# Interface mutations in a minibinder against 3-methylmercaptopropionyl-CoA ligase

Target sequence: MYTLVITGGFNVYPKEIEDEIDAIPGVFESAVIGLPHKDFGEGVTAVVVRSKEAGVDEKTILAALDGRLAKFKLPKRVVFVDELPRNTMGKVQKNVLREHFADLYIPSARAS

Starting binder sequence: SAFERIARAIDAFFDADLDDLEAAIAEGERLELEFIRLAEGSGDPRRVRAILRKIRRRMRYMYRRYRRRRRQ

Backbone model:
């Protein structure tokens, strides 16, 4: 078990989901991370880089996955970035993504 | 299956903290060739293409660093 997300008590393997997302027309690459979520412990989250002319959106990606992955594996959110952060060896730096999107599932903390 | 085993080995390669550049390049090249050979009969060309794009993208970063060797 190298990298996994535990959501609602289920083990989810990001690579499985990434491989499916990366095969969707219009997707250049993806990284799947777990983010804090009050109901599930971790919310499965897809961070997607779109291909240049692609108009693919969150709804289209989720619809494409629905027939290919079990429901508990589906990302709760799909967010888009221009590029994935990488180290000099080309490894995607998921810690940077987790920090950037840390509050995605948290109701506005500044409003409290 | 052999295809699933190579796919898992590729996942492990992407998750590893690699610190020996020449060894990492050699392993990446080996995995790419083995994957191409095994993928020929997979029946899922979209998945194959996506995985191969990932491998080649990672290899480009390593090749770029290799060309700049001695600057670490």

The target is an alphaproteobacterial 3-methylmercaptopropionyl-CoA ligase, possibly a single domain of it. The site includes a helical stretch (Lys15, Asp19, Asp22, Ala23), a strand (Phe28, Glu29) and a loop from Arg86 to Lys91. The 72-residue binder meets it mainly through helix 3, helped by helix 1 and the loop that follows.

All structures here are computer predictions, and all outcomes are calculated from their interfaces rather than measured. Each design mutates the best binder so far, called the baseline, and is compared with it.

## Contacts with the target's helix and loop

The first design combines D15A and L18I. Binder Asp15, in helix 1, forms a salt bridge with target Lys15 and a backbone hydrogen bond with target Lys91, while Leu18 in the binder's loop grazes target Met89. The pair underperforms badly in silico and yields no reliable binding pose. Loss of the salt bridge may contribute, although neither mutation is isolated.

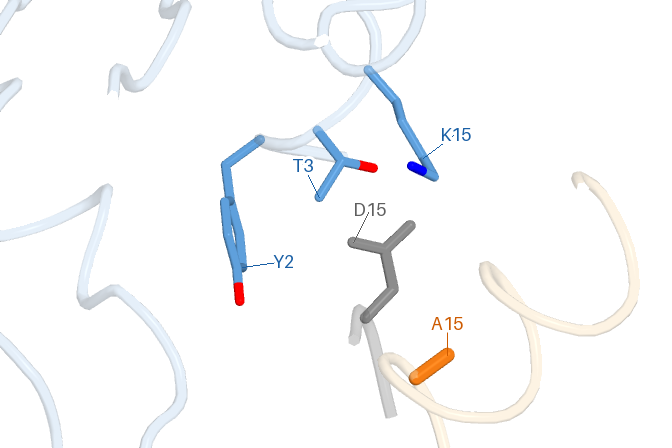
D15A near target Tyr2, Thr3 and Lys15, with the old side chain gray, the new one orange and target residues blue. Only one of the repeated predictions is pictured each time, with dashes for its possible hydrogen bonds; some don't hold up in repeat predictions, and the text doesn't count them.

D15E alone lengthens the acid that pairs with target Lys15. It is predicted to be damaging, and the binder's placement becomes uncertain. Since the charge is unchanged, side-chain geometry probably matters in this baseline.

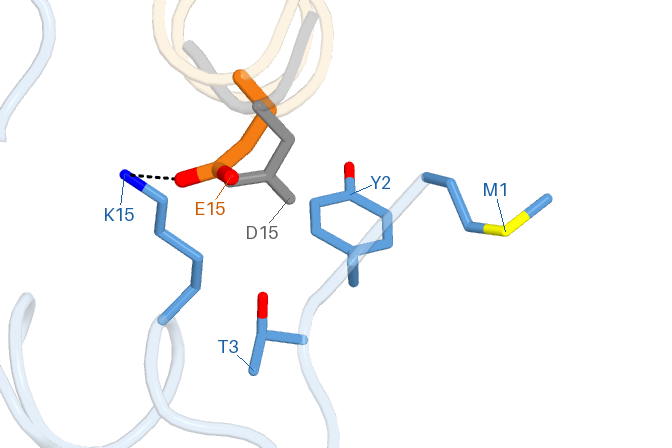
D15E with target Met1, Tyr2, Thr3 and Lys15.

A12V and Y61D replace a helix 1 alanine without stable target contacts and a helix 3 tyrosine that rests against target Arg86 and Gly90. The design underperforms severely in silico, with no dependable pose. Aspartate could complement the arginine's charge, but it offers none of the ring's packing surface, a possible cause.

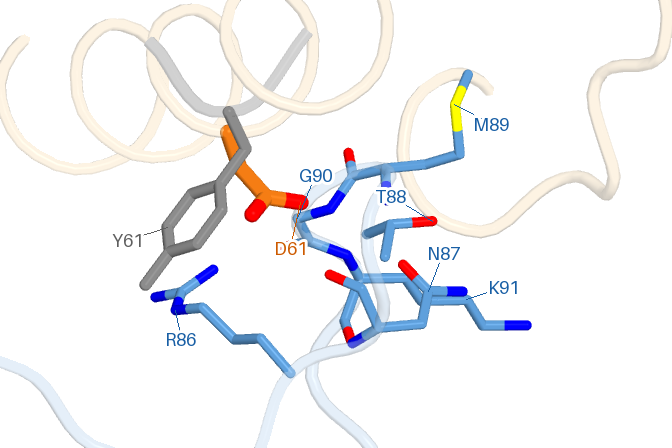
Y61D laid onto the baseline pose, beside target Arg86 through Lys91.

R46G removes a helix 3 side chain that hydrogen-bonds to the backbone of target Ala23. The mutation is predicted to be damaging, and the docking is uncertain. Both the missing bond and glycine's tendency to destabilize helices could be responsible.

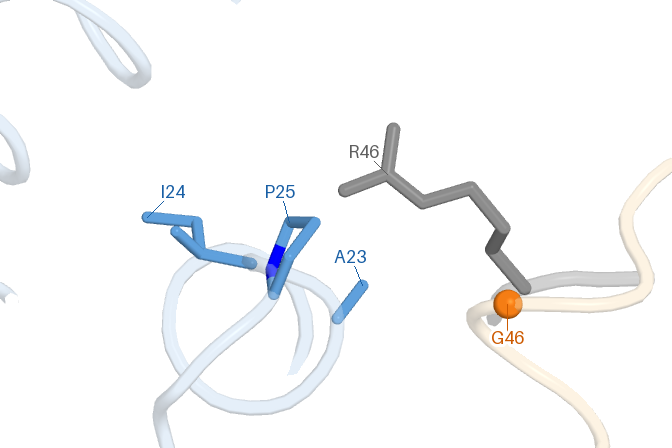
R46G near target Ala23, Ile24 and Pro25.

A12L enlarges the same noncontacting alanine as before, while D17S replaces a binder loop aspartate salt-bridged to target Lys91. Together they are predicted to be highly damaging. No convincing complex emerges, perhaps because neutral serine cannot keep the ion pair or because position 12 has little room.

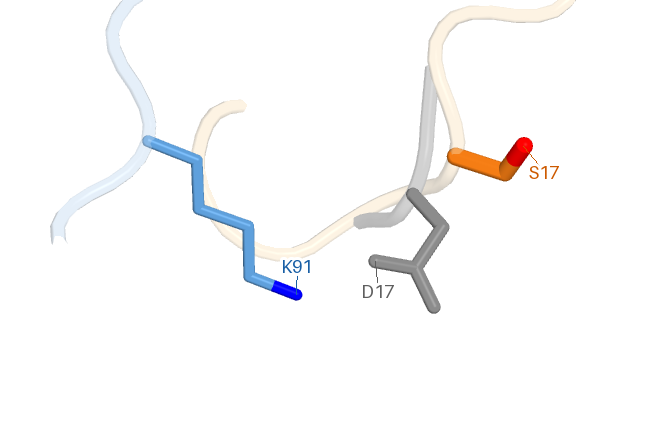
D17S superimposed on the baseline pose, with target Lys91.

## Helix 3 opposite the target's strand

R57W alters a helix 3 arginine that hydrogen-bonds to the backbone of target Phe28, pairs with target Glu29, and lies against both and the like-charged target Arg86. It underperforms sharply in silico and cannot be placed reliably. The rigid indole may be too bulky here, and it also forfeits the salt bridge.

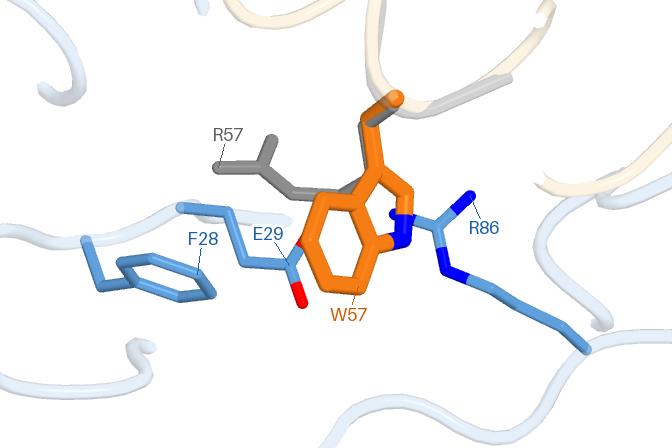
R57W laid onto the baseline pose, with target Phe28, Glu29 and Arg86.

D17F with R57Q removes the binder charges that pair with target Lys91 and Glu29. The combination is predicted to be very damaging, leaving the pose unresolved. Giving up both ion pairs is a plausible cause, though their shares are unknown.

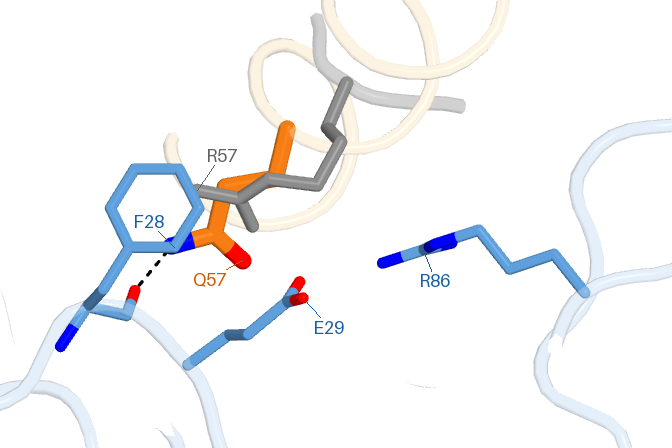
R57Q beside target Phe28, Glu29 and Arg86.

D17E and R57A lengthen the acid facing target Lys91 and truncate the side chain facing the strand. This design underperforms in silico, again without a trustworthy pose. The drop is smaller than for the preceding pair, possibly because position 17 stays negative.

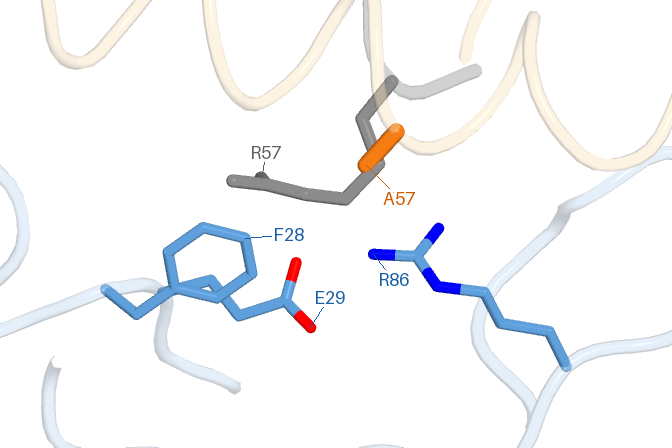
R57A opposite target Phe28, Glu29 and Arg86.

R57I and R65Y replace the strand-facing arginine and another, further along helix 3, that touches and hydrogen-bonds to target Thr88. The pair outperforms the starting binder in silico and becomes the baseline. Binder Ile57 rests on target Phe28, and binder Tyr65 covers target Thr88 and Met89. Elsewhere, binder Arg8 pairs with target Asp19, while binder Leu18 and Arg53 settle against target Met89 and Phe28, respectively. Added nonpolar contact and less repulsion from target Arg86 may outweigh the lost polar bonds, but neither mutation can be credited alone.

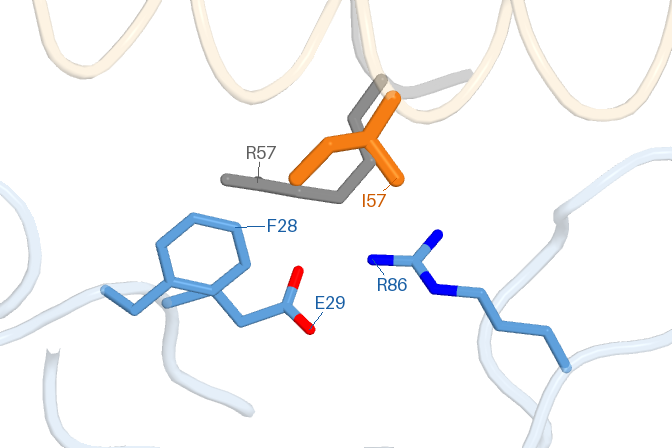
R57I with target Phe28, Glu29 and Arg86.

R53V changes a helix 3 arginine that now lies along target Phe28 and hydrogen-bonds to its backbone. It underperforms the new baseline in silico. Valine keeps the packing but loses the hydrogen bond, and the bridge from binder Arg8 to target Asp19 disappears. Nonpolar contact alone seems insufficient here.

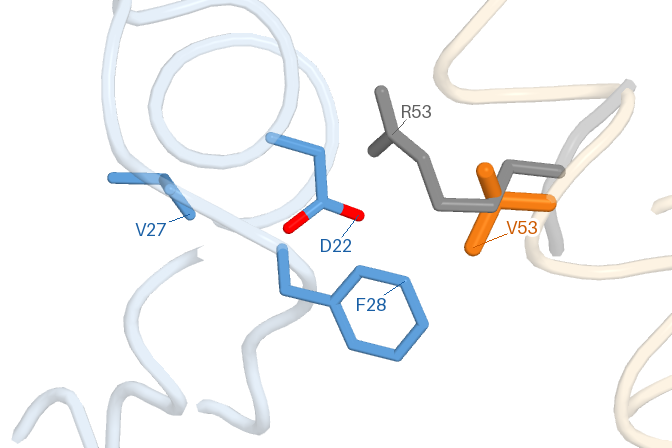
R53V near target Asp22, Val27 and Phe28.

## The binder's loop and the interface rim

L18F changes the binder loop leucine that contacts target Met89. It is predicted to be advantageous and is carried forward. Phenylalanine meets the same methionine, whose flexible, sulfur-containing side chain often suits aromatic rings. That fit may outweigh a new like-charge approach between binder Lys54 and target Lys15.

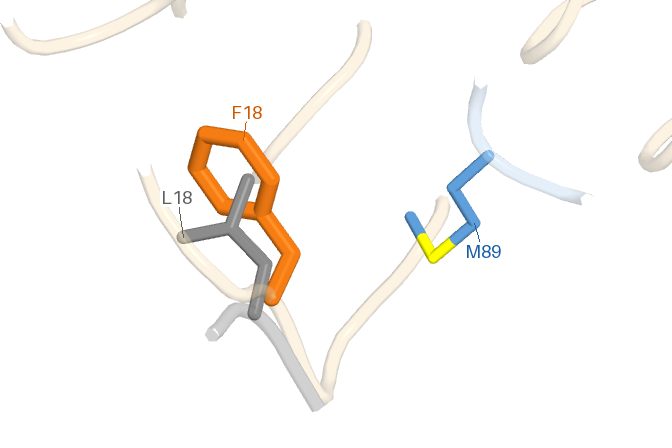
L18F beside target Met89.

Y66R replaces a helix 3 tyrosine with no persistent target contact. The design outperforms the baseline in silico and replaces it. The arginine makes no stable contact either, although binder Ile57 now reaches target Arg86. The effect may be indirect, as the contacts do not clearly explain it.

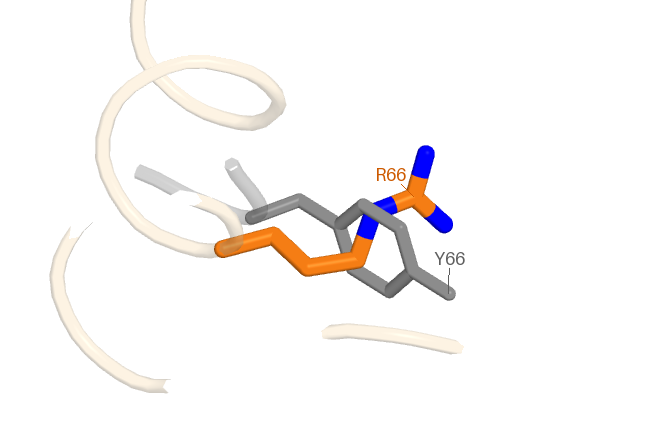
Y66R, with no target residue close enough to draw.

F14V and A50R alter a helix 1 phenylalanine that brushes target Lys15 and Lys91 and a helix 3 alanine touching target Asp22. The pair is predicted to be advantageous, and both mutations join the baseline. Binder Val14 only skims target Lys91, while binder Arg50 extends across target Asp22 and Ala23. Binder Arg46 loses contact with target Pro25, and binder Lys54 loses a salt bridge to target Asp22. A long, positive side chain may suit this acidic patch, although its contribution is not isolated.

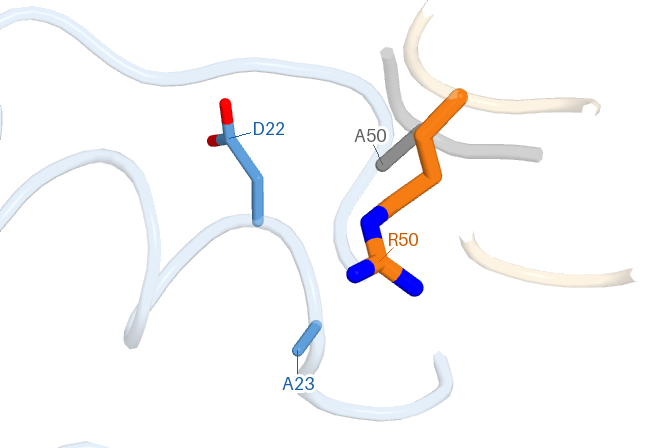
A50R with target Asp22 and Ala23.

## Around the target's Arg86–Lys91 loop

D15E is next combined with E27L. Binder Asp15 now has just its backbone hydrogen bond with target Lys91, and binder Glu27, in helix 2, has no lasting target contact. The pair is predicted to be tolerated, with essentially no change, so the baseline stands. Binder Glu15 keeps the bond but approaches the like-charged target Glu18, and the leucine stays out of the interface.

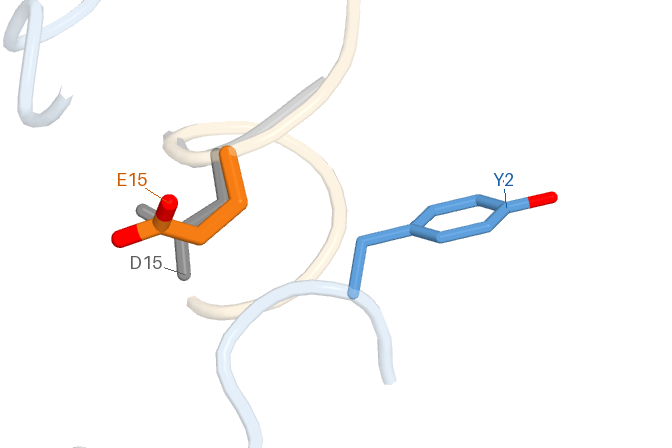
D15E, from the design with E27L, near target Tyr2.

D15E alone again lengthens the residue bonded to target Lys91. It performs about level with the baseline in silico and is not retained. Its contacts match those in the preceding design, suggesting that E27L matters little. The same mutation was damaging in the starting binder, perhaps because aspartate then held a salt bridge to target Lys15 that this baseline lacks.

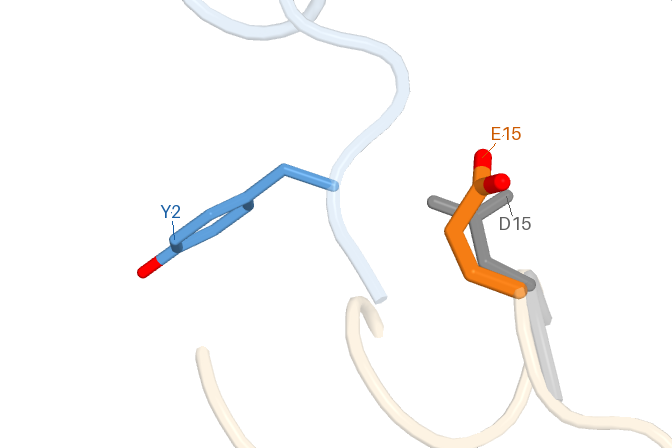
D15E alone, near target Tyr2.

I57R and Y65S replace the isoleucine against target Phe28 and Arg86 and the tyrosine over target Thr88 and Met89. The design underperforms by a wide margin in silico. Binder Arg57 regains its salt bridge with target Glu29 but sits near the positive target Arg86. Binder Ser65 hydrogen-bonds to the backbone of target Thr88, and binder Lys54 pairs with target Asp19. These polar gains apparently cannot offset the lost aromatic packing and renewed repulsion.

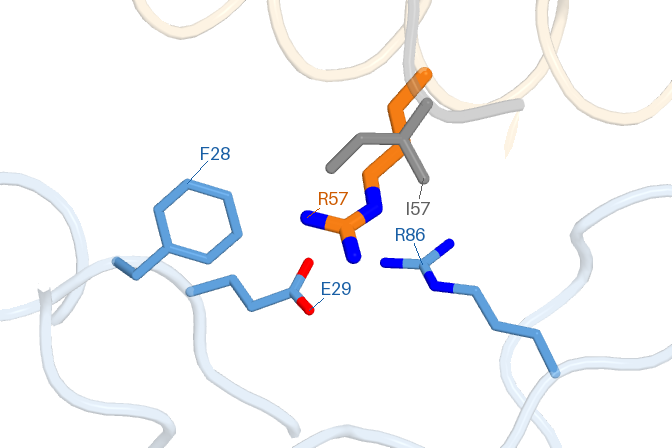
I57R with target Phe28, Glu29 and Arg86.

R58H and Y61R both lie in helix 3. Binder Arg58 hydrogen-bonds to the backbone of target Met89 and runs along target Gly90 and Lys91, while binder Tyr61 covers target Arg86, Met89 and Gly90. The pair is predicted to be severely damaging, and no reliable pose remains. Histidine may be too short to reach the backbone, and the new arginine may repel target Arg86.

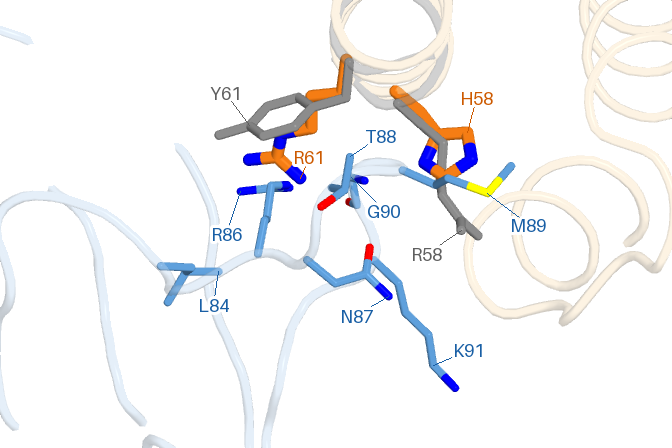
R58H and Y61R laid onto the baseline pose, with target Leu84 and Arg86 through Lys91.

## The interface as a whole

The best design carries F14V, L18F, A50R, R57I, R65Y and Y66R. It far outperforms the starting binder in silico, and its interface is predicted with confidence.

Final binder sequence: SAFERIARAIDAFVDADFDDLEAAIAEGERLELEFIRLAEGSGDPRRVRRILRKIRIRMRYMYRYRRRRRRQ

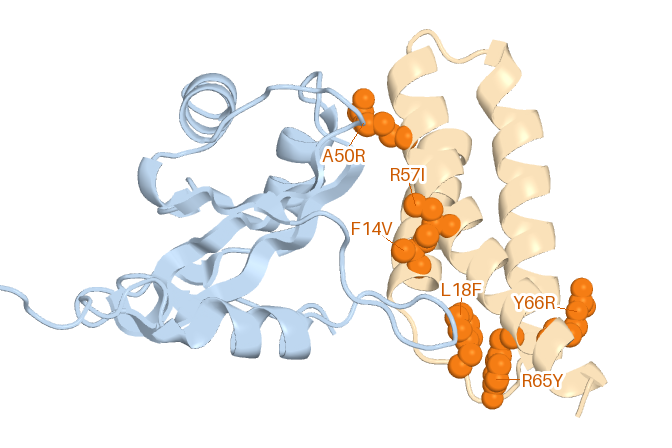
The final complex, with the target pale blue, the binder pale orange and side chains that differ from the start as orange spheres.

The predictions favor a binder that surrounds target Met89 with aromatic and nonpolar side chains, here Phe18, Tyr61, Met62 and Tyr65. Alongside that Tyr65, they favor isoleucine at binder position 57, against target Phe28 and Arg86. Arginines at binder positions 53 and 58 supply hydrogen bonds to the target backbone, and acids at 11 and 17 pair with target Lys15 and Lys91. Arginine is also favored at binder position 50, tested only with F14V, and at 66, for unclear reasons.

The predictions disfavor glycine at binder position 46, valine at 53 and tryptophan at 57. Paired mutations argue, less directly, against a charge at 61, a neutral residue at 15 or 17, histidine at 58 and serine at 65. Glutamate at 15 is at best tolerated, and extra salt bridges appear to be a poor trade for close packing around the target's loop.